# Substitutions in an antibody Fv against an SOS response-associated peptidase

The surface this antibody Fv covers is mostly loop, with a little helix and strand. It offers proline rings and small nonpolar side chains, interspersed with charged groups. The target is a Brevundimonas sp. protein of the SOS response-associated peptidase family, or possibly one domain of it.

Target sequence: MRPSWPLRFGFPPPAPKRPPVINFRSEGRRFSNGPAGGRCLVPVSGFYEFTGTKYPKTRWVLRGVDQPFVALAAIWRAGADGAPDAFSLLTAGPGPDVAPYHDRGVIPLPPAAWADWLFDRRPAGELLAPPPAGTLVAEPAPRGG

Starting design: VH: EVQLQESGPSLVKPSQTLSLTCSVTGDKITRHLWSWIRKFPGNKLEYMGYIQNPKNIYYHPSLKSRISITRDTSKNQYYLQLNSVTTEDTATYYCARGNLGYWGQGTSVTVSS VL: DIVLTQSPATLSVTPGDSVSLSCRASQSNVYYLHWYQQKSHESPRLLIKYVSTLMSGIPSRFSGSGSGTDFTLSINSVETEDFGMYFCQQDGGDSATFGGGTKLEIK

Computed backbone of the complex, before any changes:
């Protein structure tokens, strides 16, 4: 099953005064395709991380080394009561490339794993892991002038 | 473009420390992680470890007790130290950028009395 | 750790032949499998990342395929410049590991 388009980024908040769920922890969970939700991939040219204890924090962009984009593991859910369908990025431990910048990371999947993920061919626990060292490179990404 | 060049002694005596330097041009070593790999006689390759920064260093478990990888960002160089070498450490040593898309030329090191 | 077994150890061919080099992994969840060429007195050259992604500047006669435990590097119409050693490598586990290599030599 494919989600309806367009998809909203972030699940509805779990309680009043909480932000939308844009990141969903993947550890120990099962993710299956069905009419109410499923697996998806989000192609991005990079993603941001922030370091430092003092404002303004240093912003970094992480990109696939020698790759035009990376495909991030995500899940989607059908909207209820007239709400739009939505997606959330899955997270795991940071892996060696992200660890210097954050204690959690989004999960880029290599091309050989895309079909196995999208078409529910393998359990999530066999696919959803941080990528090996050398997959991502961080560059300083100062905010616009 | 990106170039890596190993330098250091070609002959080291058993029980001594092997020290190698990788000089990087065409890229800043602060922007990637950097690896050491060695090739034994008989064409066997072993991944030894990497450094991205002082807080993100990896050593292969078989070497962990005697390997050290460090860097000097002002010189754009990173280093391998391998303590207590034996003849089994005789190999060609390569430095490489973390995705292993760029390799140095390699330096042959013989451990012999 | 994941053991990579390459076969054959040596493959003798005439330029113009098409060949397949095998790499078999000891575990079935290998998605980070890469192929390198190393000619005499040269450093390894990355040919293919992620099983099948051809690197920039590598001739299209090279291709990678496979899944699970069985992976293949194919060279369509071998050229004289292709002779040398070929290694597979994986880095999806705790440690990167390399196969033992296949020597491609002229018949």

Every structure and binding outcome here is a computer prediction, and none is measured. Each variant is built on the best design so far, called the template, and compared with it. Binder residues are marked heavy or light, and numbering runs sequentially along each chain.

## 1. Heavy p.Gly98Ala

Heavy Gly98, in CDR-H3, only grazes target Ala133 and Gly134. Comparing p.Gly98Ala with the template for predicted binding, the advantage goes to the variant, which becomes the new template.

The alanine just brushes target Gly134, but contacts appear elsewhere. Light Asn29 rests against target Glu126, and light Gly93 forms a backbone-to-backbone hydrogen bond with target Ala133. Alanine restricts a backbone more than glycine does, so it may help indirectly by steadying the loops.

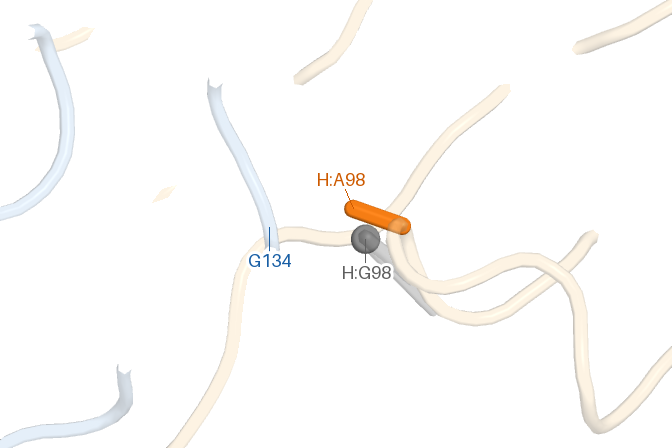
Heavy p.Gly98Ala beside target Gly134, with the old side chain in gray, the new one in orange and target residues in blue. Throughout, dashed lines are the polar contacts of just the one model drawn; a bond that most other predictions lack is treated as absent in the text.

## 2. Light p.Asn29Gly

Light Asn29, in CDR-L1, lies against target Glu126. In summary, p.Asn29Gly is predicted to be a roughly neutral change, and the template stays.

Glycine keeps only a faint contact with target Arg122. Removing the whole side chain costs little, which suggests that its contact with target Glu126 is dispensable.

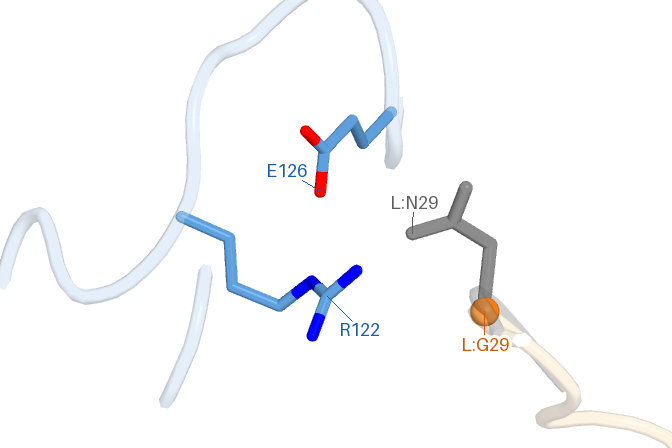
Light p.Asn29Gly with target Arg122 and Glu126.

## 3. Light p.Tyr32Val

Light Tyr32, in CDR-L1, nestles against target Pro110, Pro131 and Pro132. The p.Tyr32Val change seems to hurt predicted binding badly and is discarded.

The modelled complex is too uncertain for its contacts to be read. Aromatic rings stack well against prolines, and a short, branched valine probably cannot span all three.

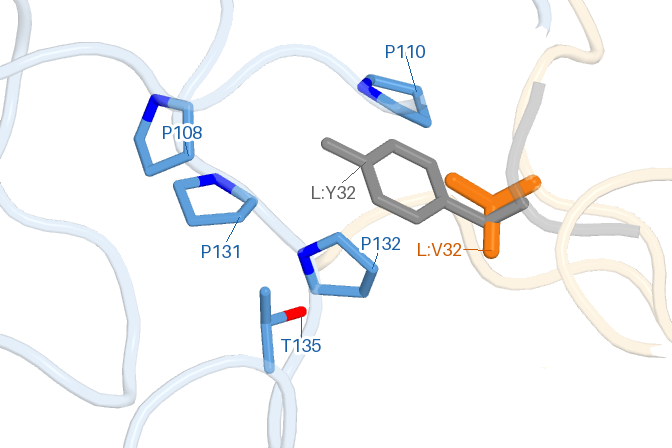
Light p.Tyr32Val with target Pro108, Pro110, Pro131, Pro132 and Thr135.

## 4. Heavy p.Tyr102Arg and light p.Tyr31Phe

Heavy Tyr102, in CDR-H3, skims target Asp66. Light Tyr31, in CDR-L1, lies against target Ala112, Ala113, Asp116 and Leu127, and hydrogen-bonds to that aspartate. What the pair produces is much weaker predicted binding, so neither substitution is kept.

The arginine finds no lasting partner on the target. The phenylalanine still meets both alanines and the leucine and also touches target Arg122, but without a hydroxyl it loses the bond to target Asp116. That loss is a plausible cause, although the heavy substitution could also be responsible.

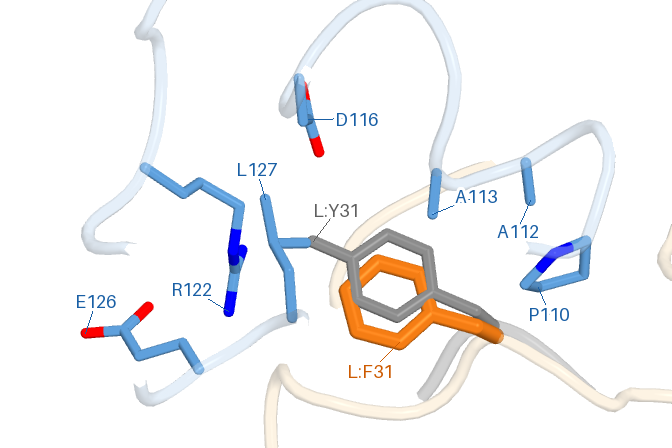
Light p.Tyr31Phe with target Ala112, Ala113, Asp116, Arg122 and Leu127.

## 5. Heavy p.Leu33Ala and heavy p.Arg97Asn

Heavy Leu33, in CDR-H1, leans on target Ala133, while heavy Arg97, in CDR-H3, forms a salt bridge with target Asp66. Between this variant and the template, predicted binding favors the template, which is retained.

The alanine scarcely reaches target Ala133, and the shorter, uncharged asparagine has no consistent target contact. Heavy His32 and Asn99 both leave target Val65, and the light Gly93 backbone bond disappears. Lost charge pairing and reduced nonpolar contact may both contribute, but their shares cannot be separated.

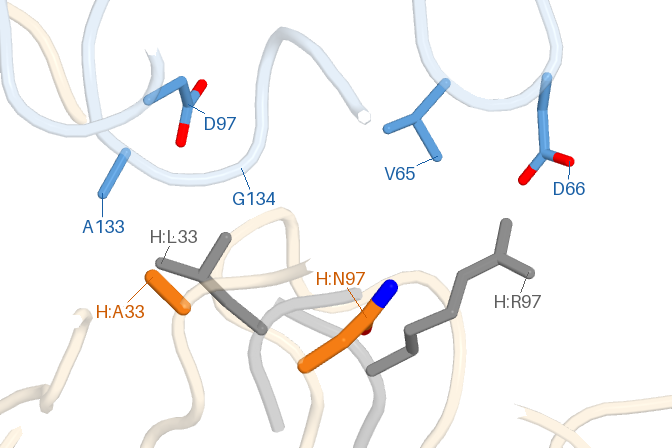
Heavy p.Leu33Ala and p.Arg97Asn with target Val65, Asp66, Asp97, Ala133 and Gly134.

## 6. Light p.Tyr32His and light p.Asp91Asn

Light Tyr32 spans target Pro110, Pro131 and Pro132, and light Asp91, in CDR-L3, also meets target Pro132. In the prediction, the pair amounts to a major setback, and the template stands.

Histidine holds two of the prolines but misses target Pro131, while asparagine only brushes target Pro132 and Ala133. Light Tyr31 gains contact with target Pro110, but heavy His32 leaves target Val65 and the light Gly93 bond is lost. The smaller ring may cover the prolines too poorly, though removing the aspartate's charge could matter too.

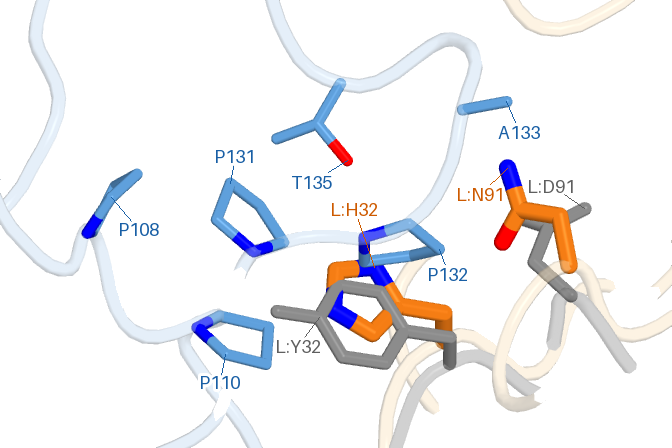
Light p.Tyr32His and p.Asp91Asn with target Pro110, Pro131, Pro132 and Ala133.

## 7. Light p.Asp91Tyr

Light Asp91 sits against target Pro132. Replacing it with tyrosine appears to do substantial harm to predicted binding, so the aspartate remains.

The ring still touches that proline, and light Lys49 now meets target Gln67 and hydrogen-bonds to the backbone of target Val65. However, the hydrogen bond from heavy Asn99 to target Asp66 is lost, along with the light Gly93 bond and the contact of light Asn29 with target Glu126. These scattered changes suggest a shifted fit, perhaps because the position needs aspartate's compact shape or its charge.

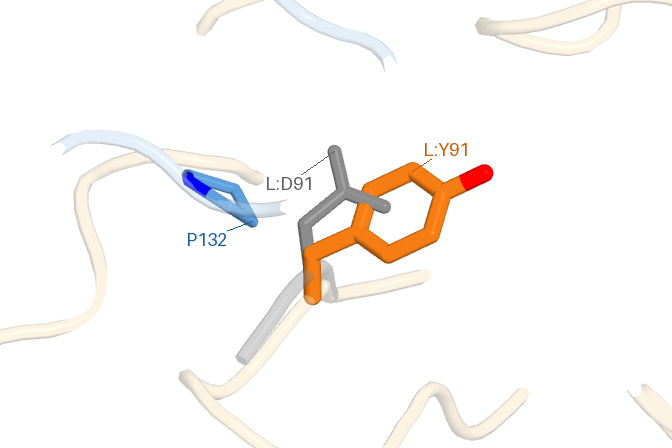
Light p.Asp91Tyr beside target Pro132.

## 8. Heavy p.Leu33Tyr

Heavy Leu33 makes a nonpolar contact with target Ala133. Toward the target, p.Leu33Tyr yields far weaker modelled binding, and it is not carried forward.

The tyrosine keeps that contact and extends to target Pro96 and Asp97, hydrogen-bonding to both backbones and to the aspartate side chain. These added contacts do not explain the result. Fitting the larger ring may carry a cost in strain or in stripping water from polar groups.

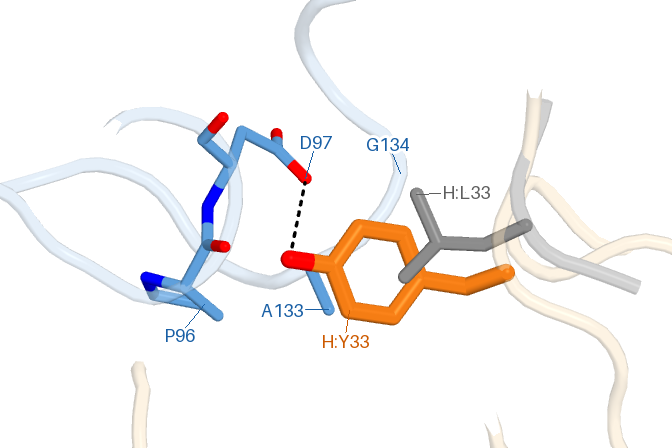
Heavy p.Leu33Tyr with target Pro96, Asp97, Ala133 and Gly134.

## 9. Light p.Tyr32Ile

The ring of light Tyr32 covers target Pro110, Pro131 and Pro132. Set against p.Tyr32Ile, the template has a large advantage in predicted binding and stays in place.

As with valine, no reliable bound arrangement emerges. Together with the histidine variant, this suggests that the prolines need a broad aromatic face, and that hydrophobicity alone is insufficient.

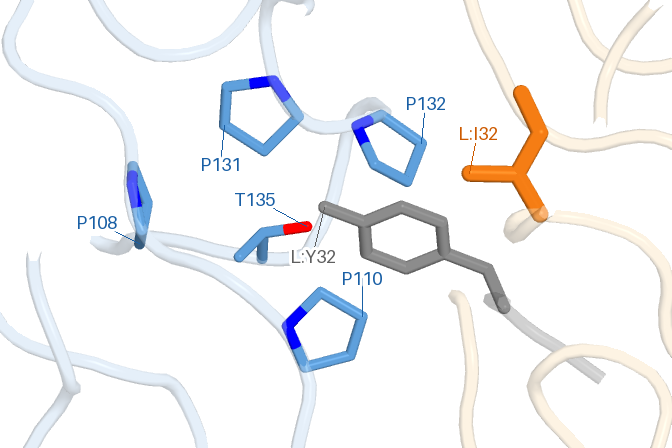
Light p.Tyr32Ile with target Pro108, Pro110, Pro131, Pro132 and Thr135.

## 10. Heavy p.Arg97Glu

Heavy Arg97 pairs its positive charge with target Asp66. The computed verdict on p.Arg97Glu is a severe setback, and the arginine is kept.

The Fv cannot be placed on the target with any certainty. Glutamate would remove the salt bridge and bring like charges together. The earlier variant with neutral asparagine also lacks the bridge and fares poorly, consistent with a need for positive charge here.

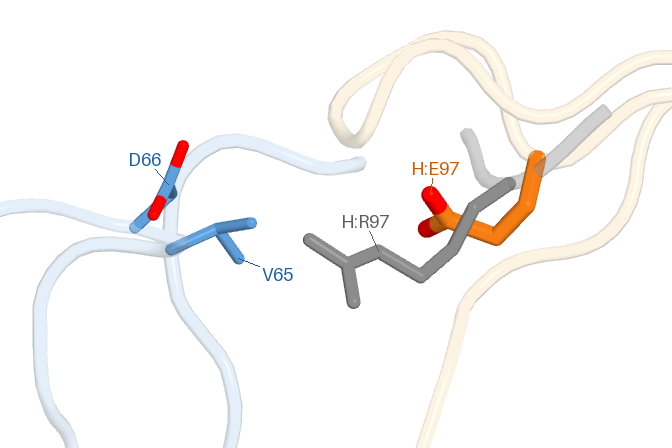
Heavy p.Arg97Glu with target Val65 and Asp66.

## 11. Heavy p.Tyr50Ser and light p.Gly92Met

Heavy Tyr50, in CDR-H2, rests against target Ala133, and light Gly92, in CDR-L3, is just within reach of target Pro132. Together, the substitutions seem to hurt predicted binding, and both are dropped.

Serine makes no persistent target contact, and methionine, despite its length, only skims the proline. Heavy His32 loses target Val65, and heavy Asn99 loses its bond to target Asp66. Removing the ring beside target Ala133 may be costly, but so may giving up a flexible glycine.

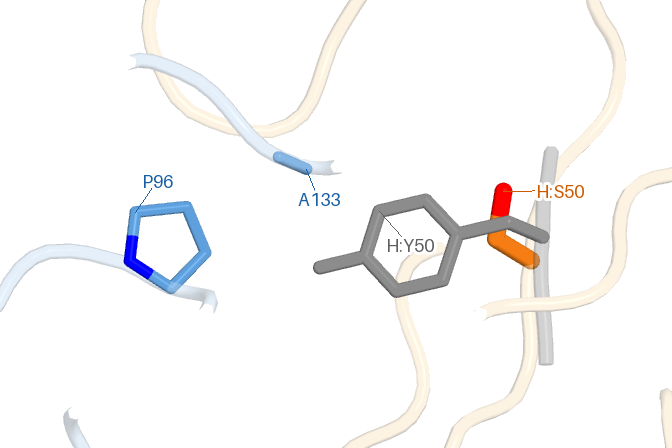
Heavy p.Tyr50Ser with target Pro96 and Ala133.

## 12. Heavy p.Tyr50Ile

Here heavy Tyr50, which flanks target Ala133, is replaced on its own. The result of p.Tyr50Ile is weaker predicted binding, leaving the template unchanged.

Isoleucine still touches the alanine. Heavy Leu33 takes over contact with target Val137 from heavy His32, heavy Gln52 hydrogen-bonds to the backbone of target Ala138, and heavy Asn53 bonds to target Tyr101. The light Gly93 bond is lost. Tyrosine's flat ring may hold the target's Ala133 loop in place better than either isoleucine or serine.

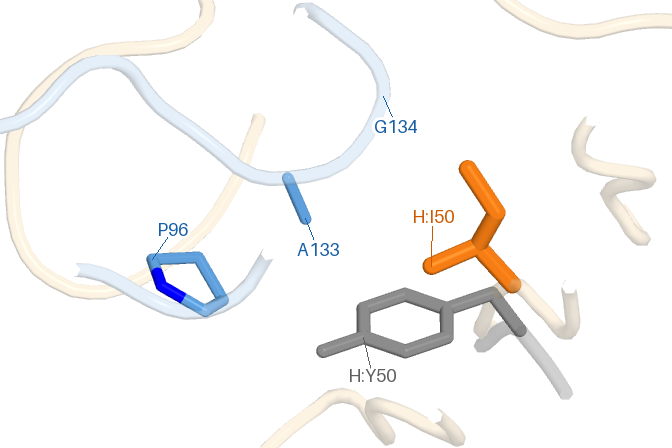
Heavy p.Tyr50Ile with target Pro96, Ala133 and Gly134.

## 13. Heavy p.Gln52Arg and heavy p.Asn99Gly

Heavy Gln52, in CDR-H2, lightly touches target Pro100 and Tyr101. Heavy Asn99, in CDR-H3, lies against target Val65 and hydrogen-bonds to target Asp66. In predicted binding, this variant has the advantage over the template and replaces it.

The arginine forms a salt bridge with target Asp97, hydrogen-bonds to the backbone of target Pro96 and lies along target Pro100. The glycine gives up the hydrogen bond and only grazes target Val65 and Gly134. Light Tyr31 gains target Pro110 and light Tyr50 gains target Gln67, while light Asn29 leaves target Glu126. A long, positive side chain suits this acidic, proline-lined patch, but the glycine may also help by letting the Fv settle, so neither can be credited alone.

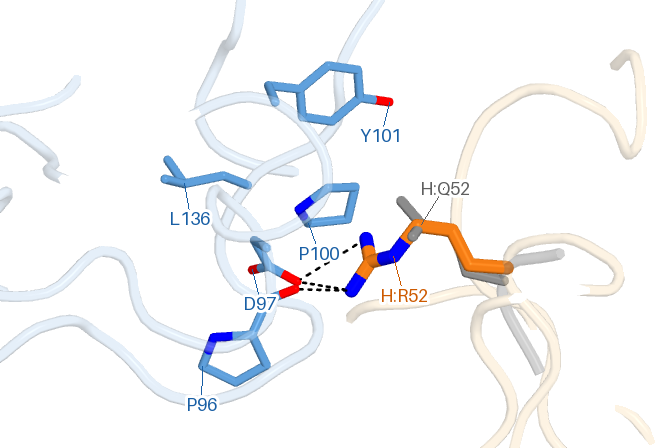
Heavy p.Gln52Arg with target Pro96, Asp97, Pro100, Tyr101 and Leu136.

## 14. Light p.Ser95Leu

Light Ser95, in CDR-L3, has no regular contact with the target. Overall, p.Ser95Leu is a predicted setback, and the serine stays.

Leucine does not engage the target either, yet the bond between light Gly93 and target Ala133 disappears. The bulkier side chain may disturb the shape of CDR-L3.

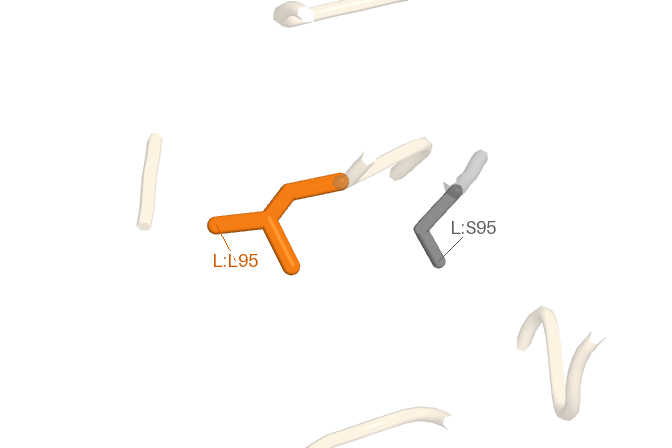
Light p.Ser95Leu, with no target residue near enough to be drawn.

## The final design

The best design is variant 13, carrying heavy p.Gln52Arg, p.Gly98Ala and p.Asn99Gly with the original light chain. It is predicted to bind far better than the starting design, and its interface is modelled with confidence.

Final design: VH: EVQLQESGPSLVKPSQTLSLTCSVTGDKITRHLWSWIRKFPGNKLEYMGYIRNPKNIYYHPSLKSRISITRDTSKNQYYLQLNSVTTEDTATYYCARAGLGYWGQGTSVTVSS VL: DIVLTQSPATLSVTPGDSVSLSCRASQSNVYYLHWYQQKSHESPRLLIKYVSTLMSGIPSRFSGSGSGTDFTLSINSVETEDFGMYFCQQDGGDSATFGGGTKLEIK

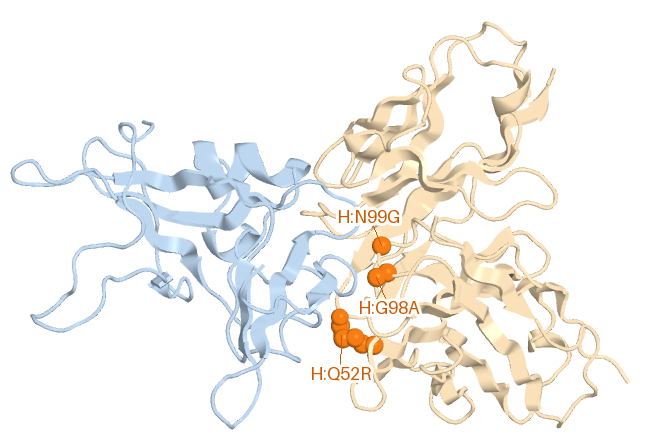
The whole final complex, with the target in pale blue, the binder in pale orange and side chains that differ from the start as orange spheres.

## What this target wants from a binder

The predictions favor tyrosine at light position 32, across target Pro110, Pro131 and Pro132, and arginine at heavy position 97, opposite target Asp66. Paired substitutions give less direct support to heavy Arg52 facing target Asp97, accompanied by heavy Gly99, and to light Tyr31 with its hydroxyl on target Asp116.

Around target Pro132 and Ala133, the preferred residues are a medium-sized leucine at heavy 33, an aromatic tyrosine at heavy 50 and a compact aspartate at light 91. Heavy Ala98 and light Ser95 seem to help indirectly, supporting the backbone bond from light Gly93 to target Ala133. Light position 29 tolerates glycine. Heavy His32, light Tyr50 and light Val51 also contact the target, but their preferences are untested.

The predictions argue against aliphatic replacements for light Tyr32 or heavy Tyr50, negative charge facing target Asp66, and added bulk at heavy 33, light 91 or light 95, even when the larger residue brings new contacts.